# Designing a minibinder against a Lysobacter DUF4265 protein

The target is a DUF4265 domain-containing protein from Lysobacter, possibly a single domain of it.

Target sequence: MSSTPDHVKIYFKLDQDEEGYPPVDWESLWAVPANGNEYVLDNTPFYALGVSSGDTVSAASINDRMVFSAVTKLGGHSTIRVIAFEESIVPEIRESLTKLGCTSELSNISTFFSIDIPPRAEYDDVINLLKLHATSGQIDYEESAIQH

Starting binder: RRRYDDDDDDRPRRRRRGDDDDEEEVEFMYKFLARRLRKYAKKYGGPLFRIAVQLLSMLRNSDLSLEDRKEVLRELQEVFRKLRAALQ

Co-folded model of the target and the binder:
């Protein structure tokens, strides 16, 4: 009997601005069921604000989707989004982030990715790395959830 | 990046394709940078900021070809580099 991961998708409604950012009005994240209506997030968001991988959230079924209600327990991960002006710098930055103990997820936009900064990573080291690339004009970044 | 191998298809995923992908990336870059410029405007309103606004307006309001829009983005990259240097 093979085991199947028991992940479910949790859907987050996004508030799009006047220019149409984010470019979608829903984002789903994979999560692992915990107790009752609670789930532990197992993805790093590209757009959802105020949540990170490792957070426990409550959700309810609405029209056959599990829809986010609230964060019930912080997991201690911080989340940052990065936009690069050149695709070619992206692998270098992601490798540097891995050496700092982070993971990252690529989006369908070749120059846009998100960073998962786990509790034991040094947040200031991540920020210093990103500032070096930003000061050189190679990227901009946005802190979306800070739990450090 | 993928936590489960069968289905993350409603999350944006990177794919390499032709000009339609480039159009999407140019439009995304515009939307992202327009947001970021508004945040910088709270701290910085000099000539570089005004140039950035003009370049963003060209991208939003333009009949420019994809290649001309990419050229505008390259000019915008240099302006953002100077803006960030001025903030440091």
């Amino acid at each position: 009997m093979s085991s199947t991961p028991d992940h479910v998708k949790i859907y987050f409604k996004l508030d799009q601005d006047e220019e149409g950012y984010p470019p979608v009005d829903w984002e789903s994240l994979w999560a692992v069921p915990a107790n009752g209506n609670e789930y532990v997030l197992d993805n790093t968001p590209f757009y959802a604000l105020g949540v990170s991988s490792g957070d426990t959230v409550s959700a309810a079924s609405i029209n056959d989707r599990m829809v986010f209600s609230a964060v019930t327990k912080l997991g201690g991960h911080s989340t940052i989004r990065v936009i690069a002006f050149e695709e070619s710098i992206v692998p270098e930055i992601r490798e540097s982030l891995t050496k700092l103990g982070c993971t990252s997820e690529l989006s369908n936009i070749s120059t846009f990715f998100s960073i998962d900064i786990p509790p034991r990573a040094e947040y200031d080291d991540v920020i210093n790395l990103l500032k070096l690339h930003a000061t050189s004009g190679q990227i901009d970044y946005e802190e979306s959830a800070i739990q450090h | 990046r993928r936590r489960y191998d069968d289905d993350d298809d409603d999350r944006p995923r990177r794919r390499r394709r032709g000009d339609d992908d480039d159009e999407e990336e140019v439009e995304f870059m515009y939307k992202f940078l327009a947001r970021r410029l508004r945040k910088y405007a709270k701290k910085y309103g000099g000539p570089l900021f005004r140039i950035a606004v003009q370049l963003l307006s060209m991208l939003r309001n333009s009949d420019l070809s994809l290649e001309d829009r990419k050229e505008v983005l390259r000019e915008l990259q240099e302006v953002f580099r100077k803006l960030r240097a001025a903030l440091q």

All structures and binding outcomes here are computed predictions, not measurements.

## The binder's leading loop and helix rim

What do Arg3Tyr, Tyr30His and Arg84Gln do to the starting binder, our initial template? Arg3 rests on the target's Trp30, Tyr30 hydrogen-bonds to its Glu19, and Arg84 meets its Ala134 and Asp140.

Prediction: Binding stays about the same, so the template stands. The binder shifts, Tyr3 and His30 find no lasting partner, and Gln84 only grazes the target. The old contacts appear dispensable.

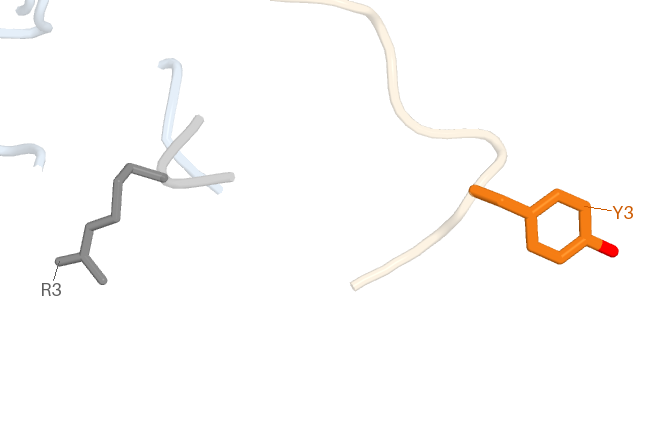
Arg3Tyr, with no target residue near enough to draw; close-ups show old side chains in gray, new ones in orange and target residues in blue. The close-ups each come from a single predicted structure, whose polar contacts are dashed; the text follows the consensus of the predictions, so the two can differ.

What about Pro12Gly with Glu25Ala? Pro12 lies against the target's Phe46 and Asn108, while Glu25 touches its Ile109 and hydrogen-bonds to Ser110.

Prediction: The pair is expected neither to help nor to hurt, and is dropped. Gly12 loses contact and Ala25 merely brushes Ile109, suggesting that the hydrogen bonds add little.

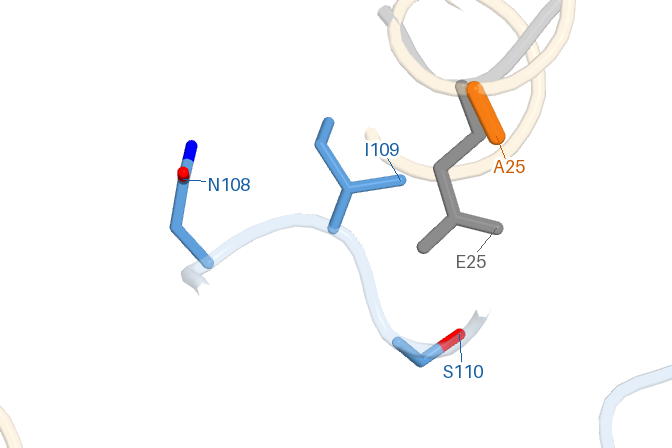
Glu25Ala beside the target's Asn108, Ile109 and Ser110.

Do Asp8Tyr, Arg14Asp and Gln88Arg matter? Asp8 hydrogen-bonds to the target's Trp30, Arg14 meets its Ser107 and Ser110, and Gln88 skims its Thr135.

Prediction: No real difference emerges, and the template stays. In a shifted pose, Tyr8 and Asp14 lose hold of the target and Arg88 remains marginal. A loop this charged is probably flexible, making a poor anchor.

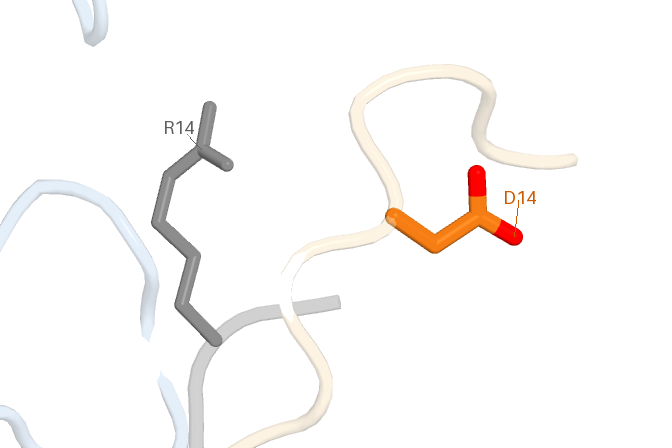
Arg14Asp, with the old binder overlaid on the new pose and no target residue in range.

How does Arg13Ala fare with Arg14Glu? Arg13 grazes the target's Leu106 to Asn108, and Arg14 shares a backbone hydrogen bond with its Ser107.

Prediction: Binding is essentially unchanged, and neither is kept. The pose moves and both new residues lack steady contacts, so positive charge seems unnecessary here.

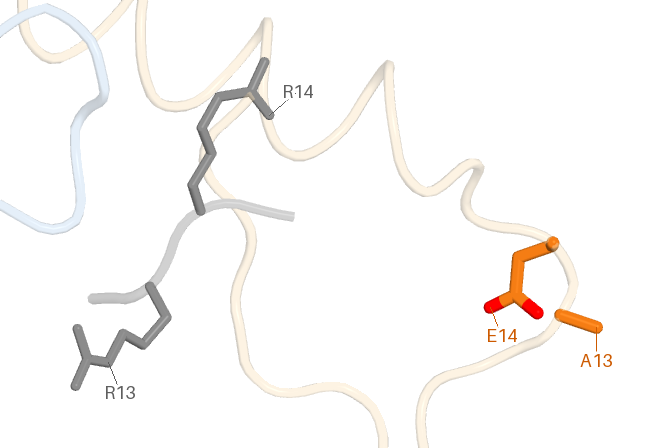
Arg14Glu and Arg13Ala, overlaid with no target residue in range.

What follows from Tyr4Phe, Glu25Gly and Ala34Gly? Tyr4 sits on the target's Thr4 and Pro5, Glu25 on its Ile109 and Ser110, and Ala34 just reaches its Glu19.

Prediction: This step ties with the template, which remains. Phe4 moves to the target's Trp30, and the glycines make only glancing contacts. Glycine usually weakens helices, but no net cost shows.

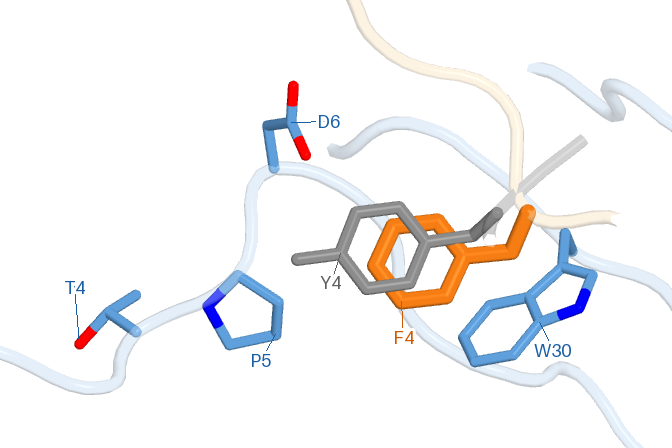
Tyr4Phe with the target's Thr4, Pro5, Asp6 and Trp30.

What if we make Asp7Ile and Asp10Met? Both aspartates form salt bridges with the target's Lys9, and Asp10 also hydrogen-bonds to its Ser28.

Prediction: Binding holds level, so both are set aside. Ile7 has no stable partner, while Met10 settles against the target's Glu27, Phe46 and Tyr47 and bonds to the Asn108 backbone. One loose loop arrangement may simply replace another.

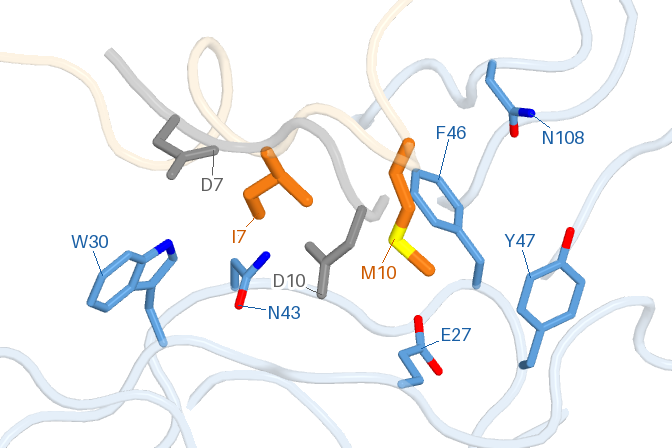
Asp10Met and Asp7Ile with the target's Glu27, Trp30, Asn43, Phe46, Tyr47 and Asn108.

And Asp7Val with Arg11His? Asp7 pairs with the target's Lys9; Arg11 pairs with its Glu27 and Glu105 and lies on Asn43 and Phe46.

Prediction: Little changes, and the template is retained. Neither replacement holds the target, so even a well-connected loop residue appears expendable.

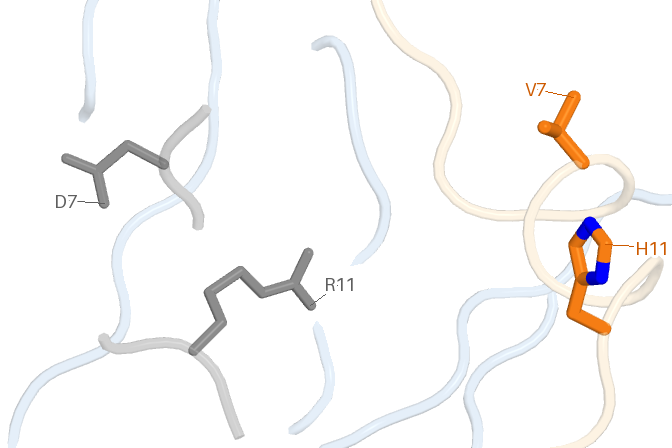
Arg11His and Asp7Val, overlaid with no target residue in range.

## The first helix and the target's acidic edge

What happens with Arg14Trp and Arg35Ile? Arg14 touches the target's Ser107 and Ser110, while Arg35 lies on its Tyr21 and forms a salt bridge with Glu142.

Prediction: This design is predicted to bind worse and is discarded. Trp14 rests on the target's Leu106 and Ser110; Ile35 keeps Tyr21 but cannot pair with Glu142. Since position 14 tolerated other changes, the lost salt bridge is the likelier cause, though it is not tested alone.

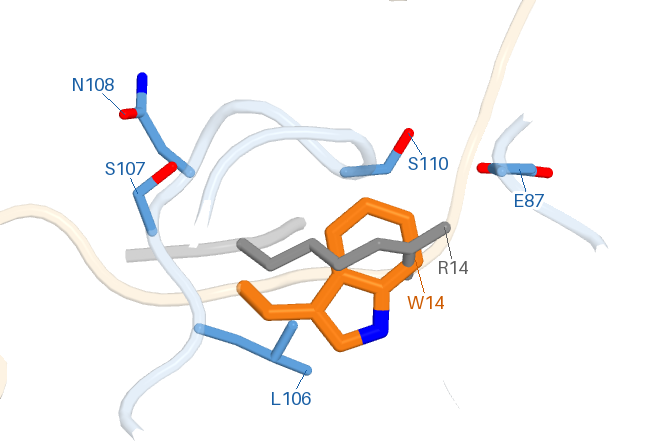
Arg14Trp among the target's Glu87, Leu106, Ser107, Asn108 and Ser110.

Where do Glu25Leu and Arg36Ile lead? Glu25 meets the target's Ile109 and Ser110, and Arg36 engages its Asp140 and the Tyr141 backbone.

Prediction: The result matches the template, which stays. Leu25 finds the target's Thr111 and Ile36 scarcely reaches Asp140. The binder's Arg38 gains a salt bridge to the target's Glu19, which may compensate.

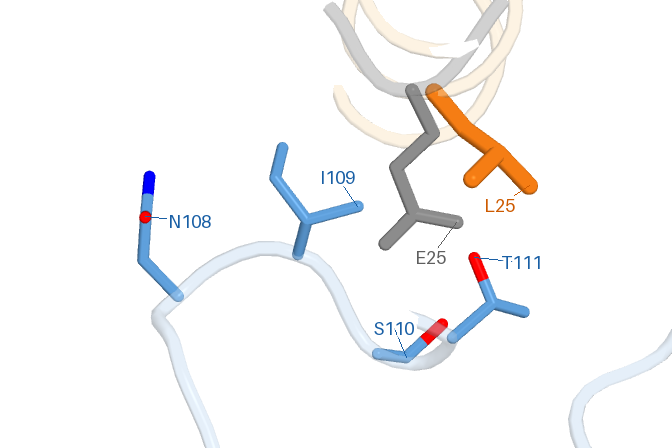
Glu25Leu near the target's Asn108, Ile109, Ser110 and Thr111.

## The third helix and the target's hydrophobic patch

What comes of Glu27Asp, Asp68Ala and Gln77Val? Of the old residues, only Gln77 holds a steady contact, against the target's Phe85.

Prediction: Together they are predicted to boost binding, and they enter the template. Val77 also lies on Phe85, while Asp27 and Ala68 stay off the target. A nonpolar side chain plausibly suits that ring better, though alanine might also stabilize the helix.

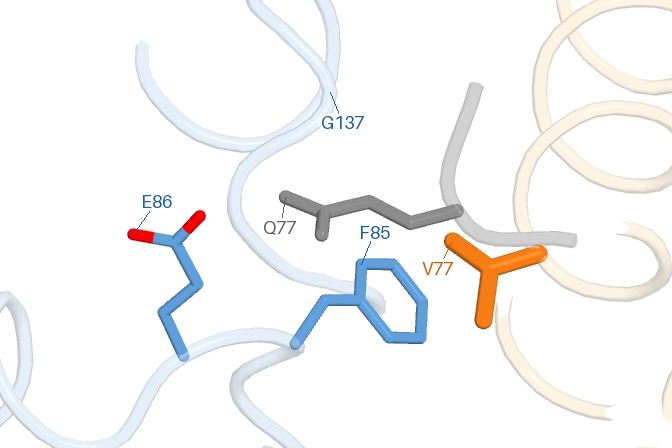
Gln77Val with the target's Phe85, Glu86 and Gly137.

What do Phe32Leu and Val77Ile bring? Phe32 nestles among the target's Tyr21, Ile83 and Phe112, and Val77 touches its Phe85.

Prediction: The pair is expected to help and is carried forward. Both keep the same partners in a shifted pose, where the binder's Tyr40 bonds to the target's Asp140 and Glu25 releases Ser110. The fit may be snugger, but the contacts do not say which substitution matters.

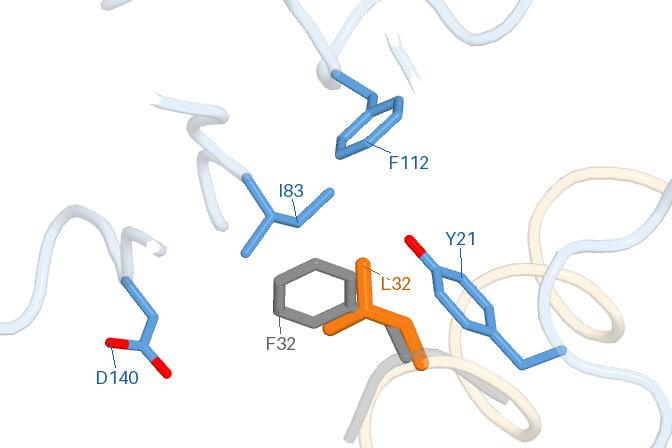
Phe32Leu with the target's Tyr21, Ile83, Phe112 and Asp140.

Suppose we make Leu32Phe and Leu73Tyr? Leu32 contacts the target's Tyr21, Ile83 and Phe112, while Leu73 has no regular target partner.

Prediction: Binding is predicted to diminish sharply, and both are rejected. Phe32 keeps those neighbors, Tyr73 gains none, and the shifted binder loses Tyr40's hydrogen bond. Since Phe32 served in earlier templates, bulky Tyr73 is suspect, perhaps disturbing the binder's own helix packing.

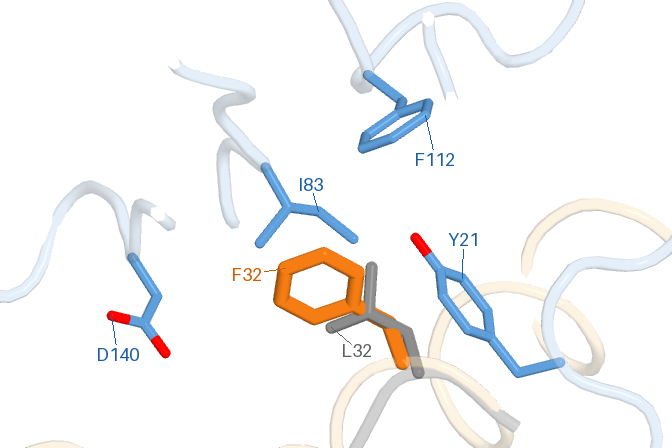
Leu32Phe beside the target's Tyr21, Ile83, Phe112 and Asp140.

How about Asp10Pro, Leu73Tyr and Ile77Val? Asp10 and Leu73 currently lack steady target contacts, and Ile77 leans on the target's Phe85.

Prediction: This combination is expected to hurt badly, leaving the template in place. The pose shifts, Pro10 stays free, Val77 retains Phe85 and Tyr73 just brushes it. Suspicion of Tyr73 grows, although shortening residue 77 may contribute.

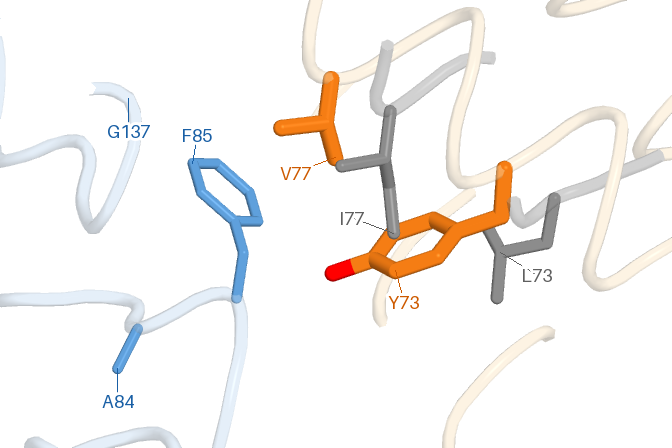
Ile77Val and Leu73Tyr near the target's Ala84, Phe85 and Gly137.

## The first helix and the target's aromatic cluster

What is the effect of Phe28His with Tyr30Arg? Phe28 is surrounded by the target's Tyr21, Pro23, Tyr47, Ile109 and Phe112, and Tyr30 bonds to its Glu19.

Prediction: The variant is predicted to bind worse and is not kept. His28 hydrogen-bonds to Tyr47 and Arg30 pairs with Glu19, but the binder shifts and its Leu32 leaves the target's Phe112. A polar ring probably suits this hydrophobic site poorly.

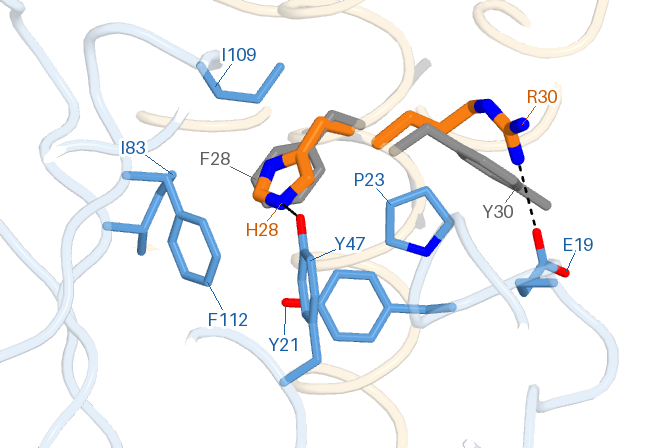
Phe28His and Tyr30Arg with the target's Glu19, Tyr21, Pro23, Tyr47, Ile83, Ile109 and Phe112.

What about Tyr30His with Leu32Trp? Tyr30 holds the target's Glu19, and Leu32 sits among its Tyr21, Ile83 and Phe112.

Prediction: These are predicted to boost binding, giving a new template. The pose adjusts and His30 hardly meets Glu19. Trp32 keeps leucine's partners, extends to the target's Arg81 and Glu142, and hydrogen-bonds to Asp140. Tryptophan is the probable source of the gain, since its broad ring and NH group serve both the hydrophobic patch and its polar border.

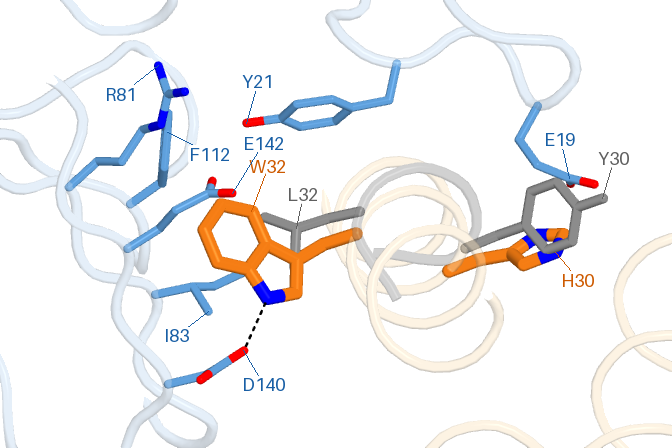
Leu32Trp and Tyr30His with the target's Glu19, Tyr21, Arg81, Ile83, Phe112, Asp140 and Glu142.

What do His30Arg, Trp32Phe and Ala85Val do? His30 skims the target's Glu19, Trp32 spans from its Tyr21 to Asp140, and Ala85 is off the interface.

Prediction: A large drop in binding is expected, so the template stands. Arg30 pairs with Glu19 and Val85 stays clear, but Phe32 retains only Tyr21 and Ile83. Losing tryptophan's reach and hydrogen bond likely explains much of this, though the other substitutions may share the blame.

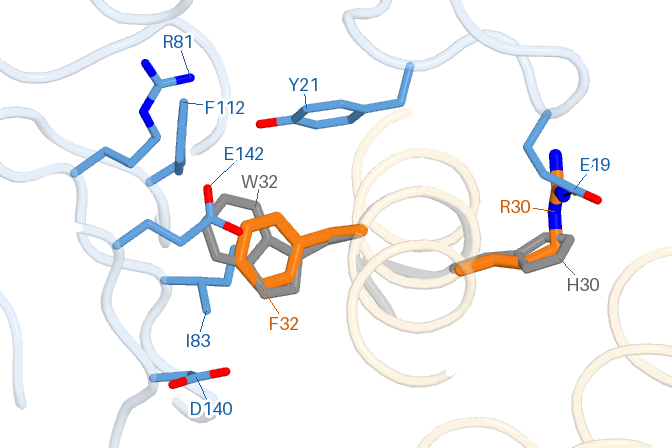
Trp32Phe and His30Arg with the target's Glu19, Tyr21, Arg81, Ile83, Phe112, Asp140 and Glu142.

And what of Phe28His, Leu73Tyr and Ile77Val? Phe28 fills the site lined by the target's Tyr21, Tyr47, Ile83 and Phe112, Leu73 has no target partner, and Ile77 meets its Phe85.

Prediction: The design is predicted to bind far worse and is dropped. In a shifted pose, His28 hydrogen-bonds to Tyr21 and Tyr47 but loses Ile83. Val77 touches Phe85 and the target's Gly137, and Tyr73 remains unengaged. Each has appeared in an earlier setback, so their effects cannot be separated.

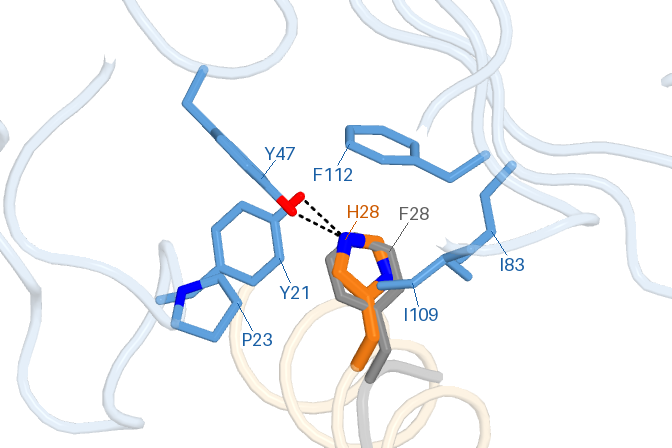
Phe28His among the target's Tyr21, Pro23, Tyr47, Ile83, Ile109 and Phe112.

## The whole interface

The best design carries Glu27Asp, Tyr30His, Phe32Trp, Asp68Ala and Gln77Ile. It is predicted to bind far better than the start, with a confidently modelled interface.

Final binder: RRRYDDDDDDRPRRRRRGDDDDEEEVDFMHKWLARRLRKYAKKYGGPLFRIAVQLLSMLRNSDLSLEARKEVLRELIEVFRKLRAALQ

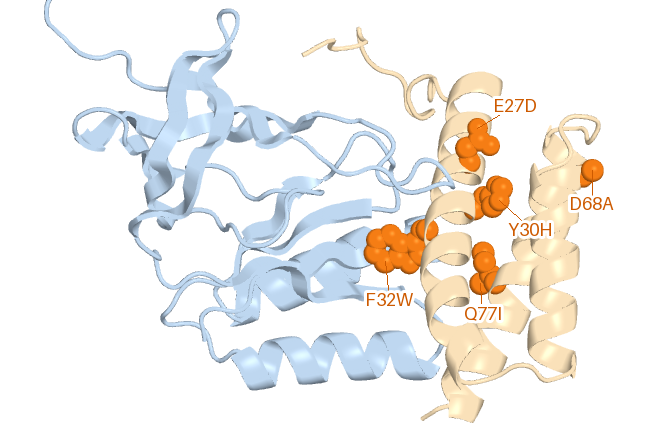
The final complex, with the target pale blue, the binder pale orange and side chains that differ from the start as orange spheres.

The predictions favor a hydrophobic center on the binder's first helix: phenylalanine at 28 and tryptophan at 32, covering the target's Tyr21, Ile83 and Phe112, with Trp32 also bonding to Asp140. Next to it, the binder's Met29, Phe80 and a nonpolar residue at 77, isoleucine in the best design, cover the target's Phe85. Arginines line the acidic border, where the binder's Arg35, paired with the target's Glu142, seems more important than Arg36 or Arg84.

The binder's leading loop and position 25 tolerate much and offer no predicted gain. The predictions argue against histidine at 28, arginine at 30, tyrosine at 73, and giving up Trp32 or Arg35, although each of these was tested only alongside other substitutions.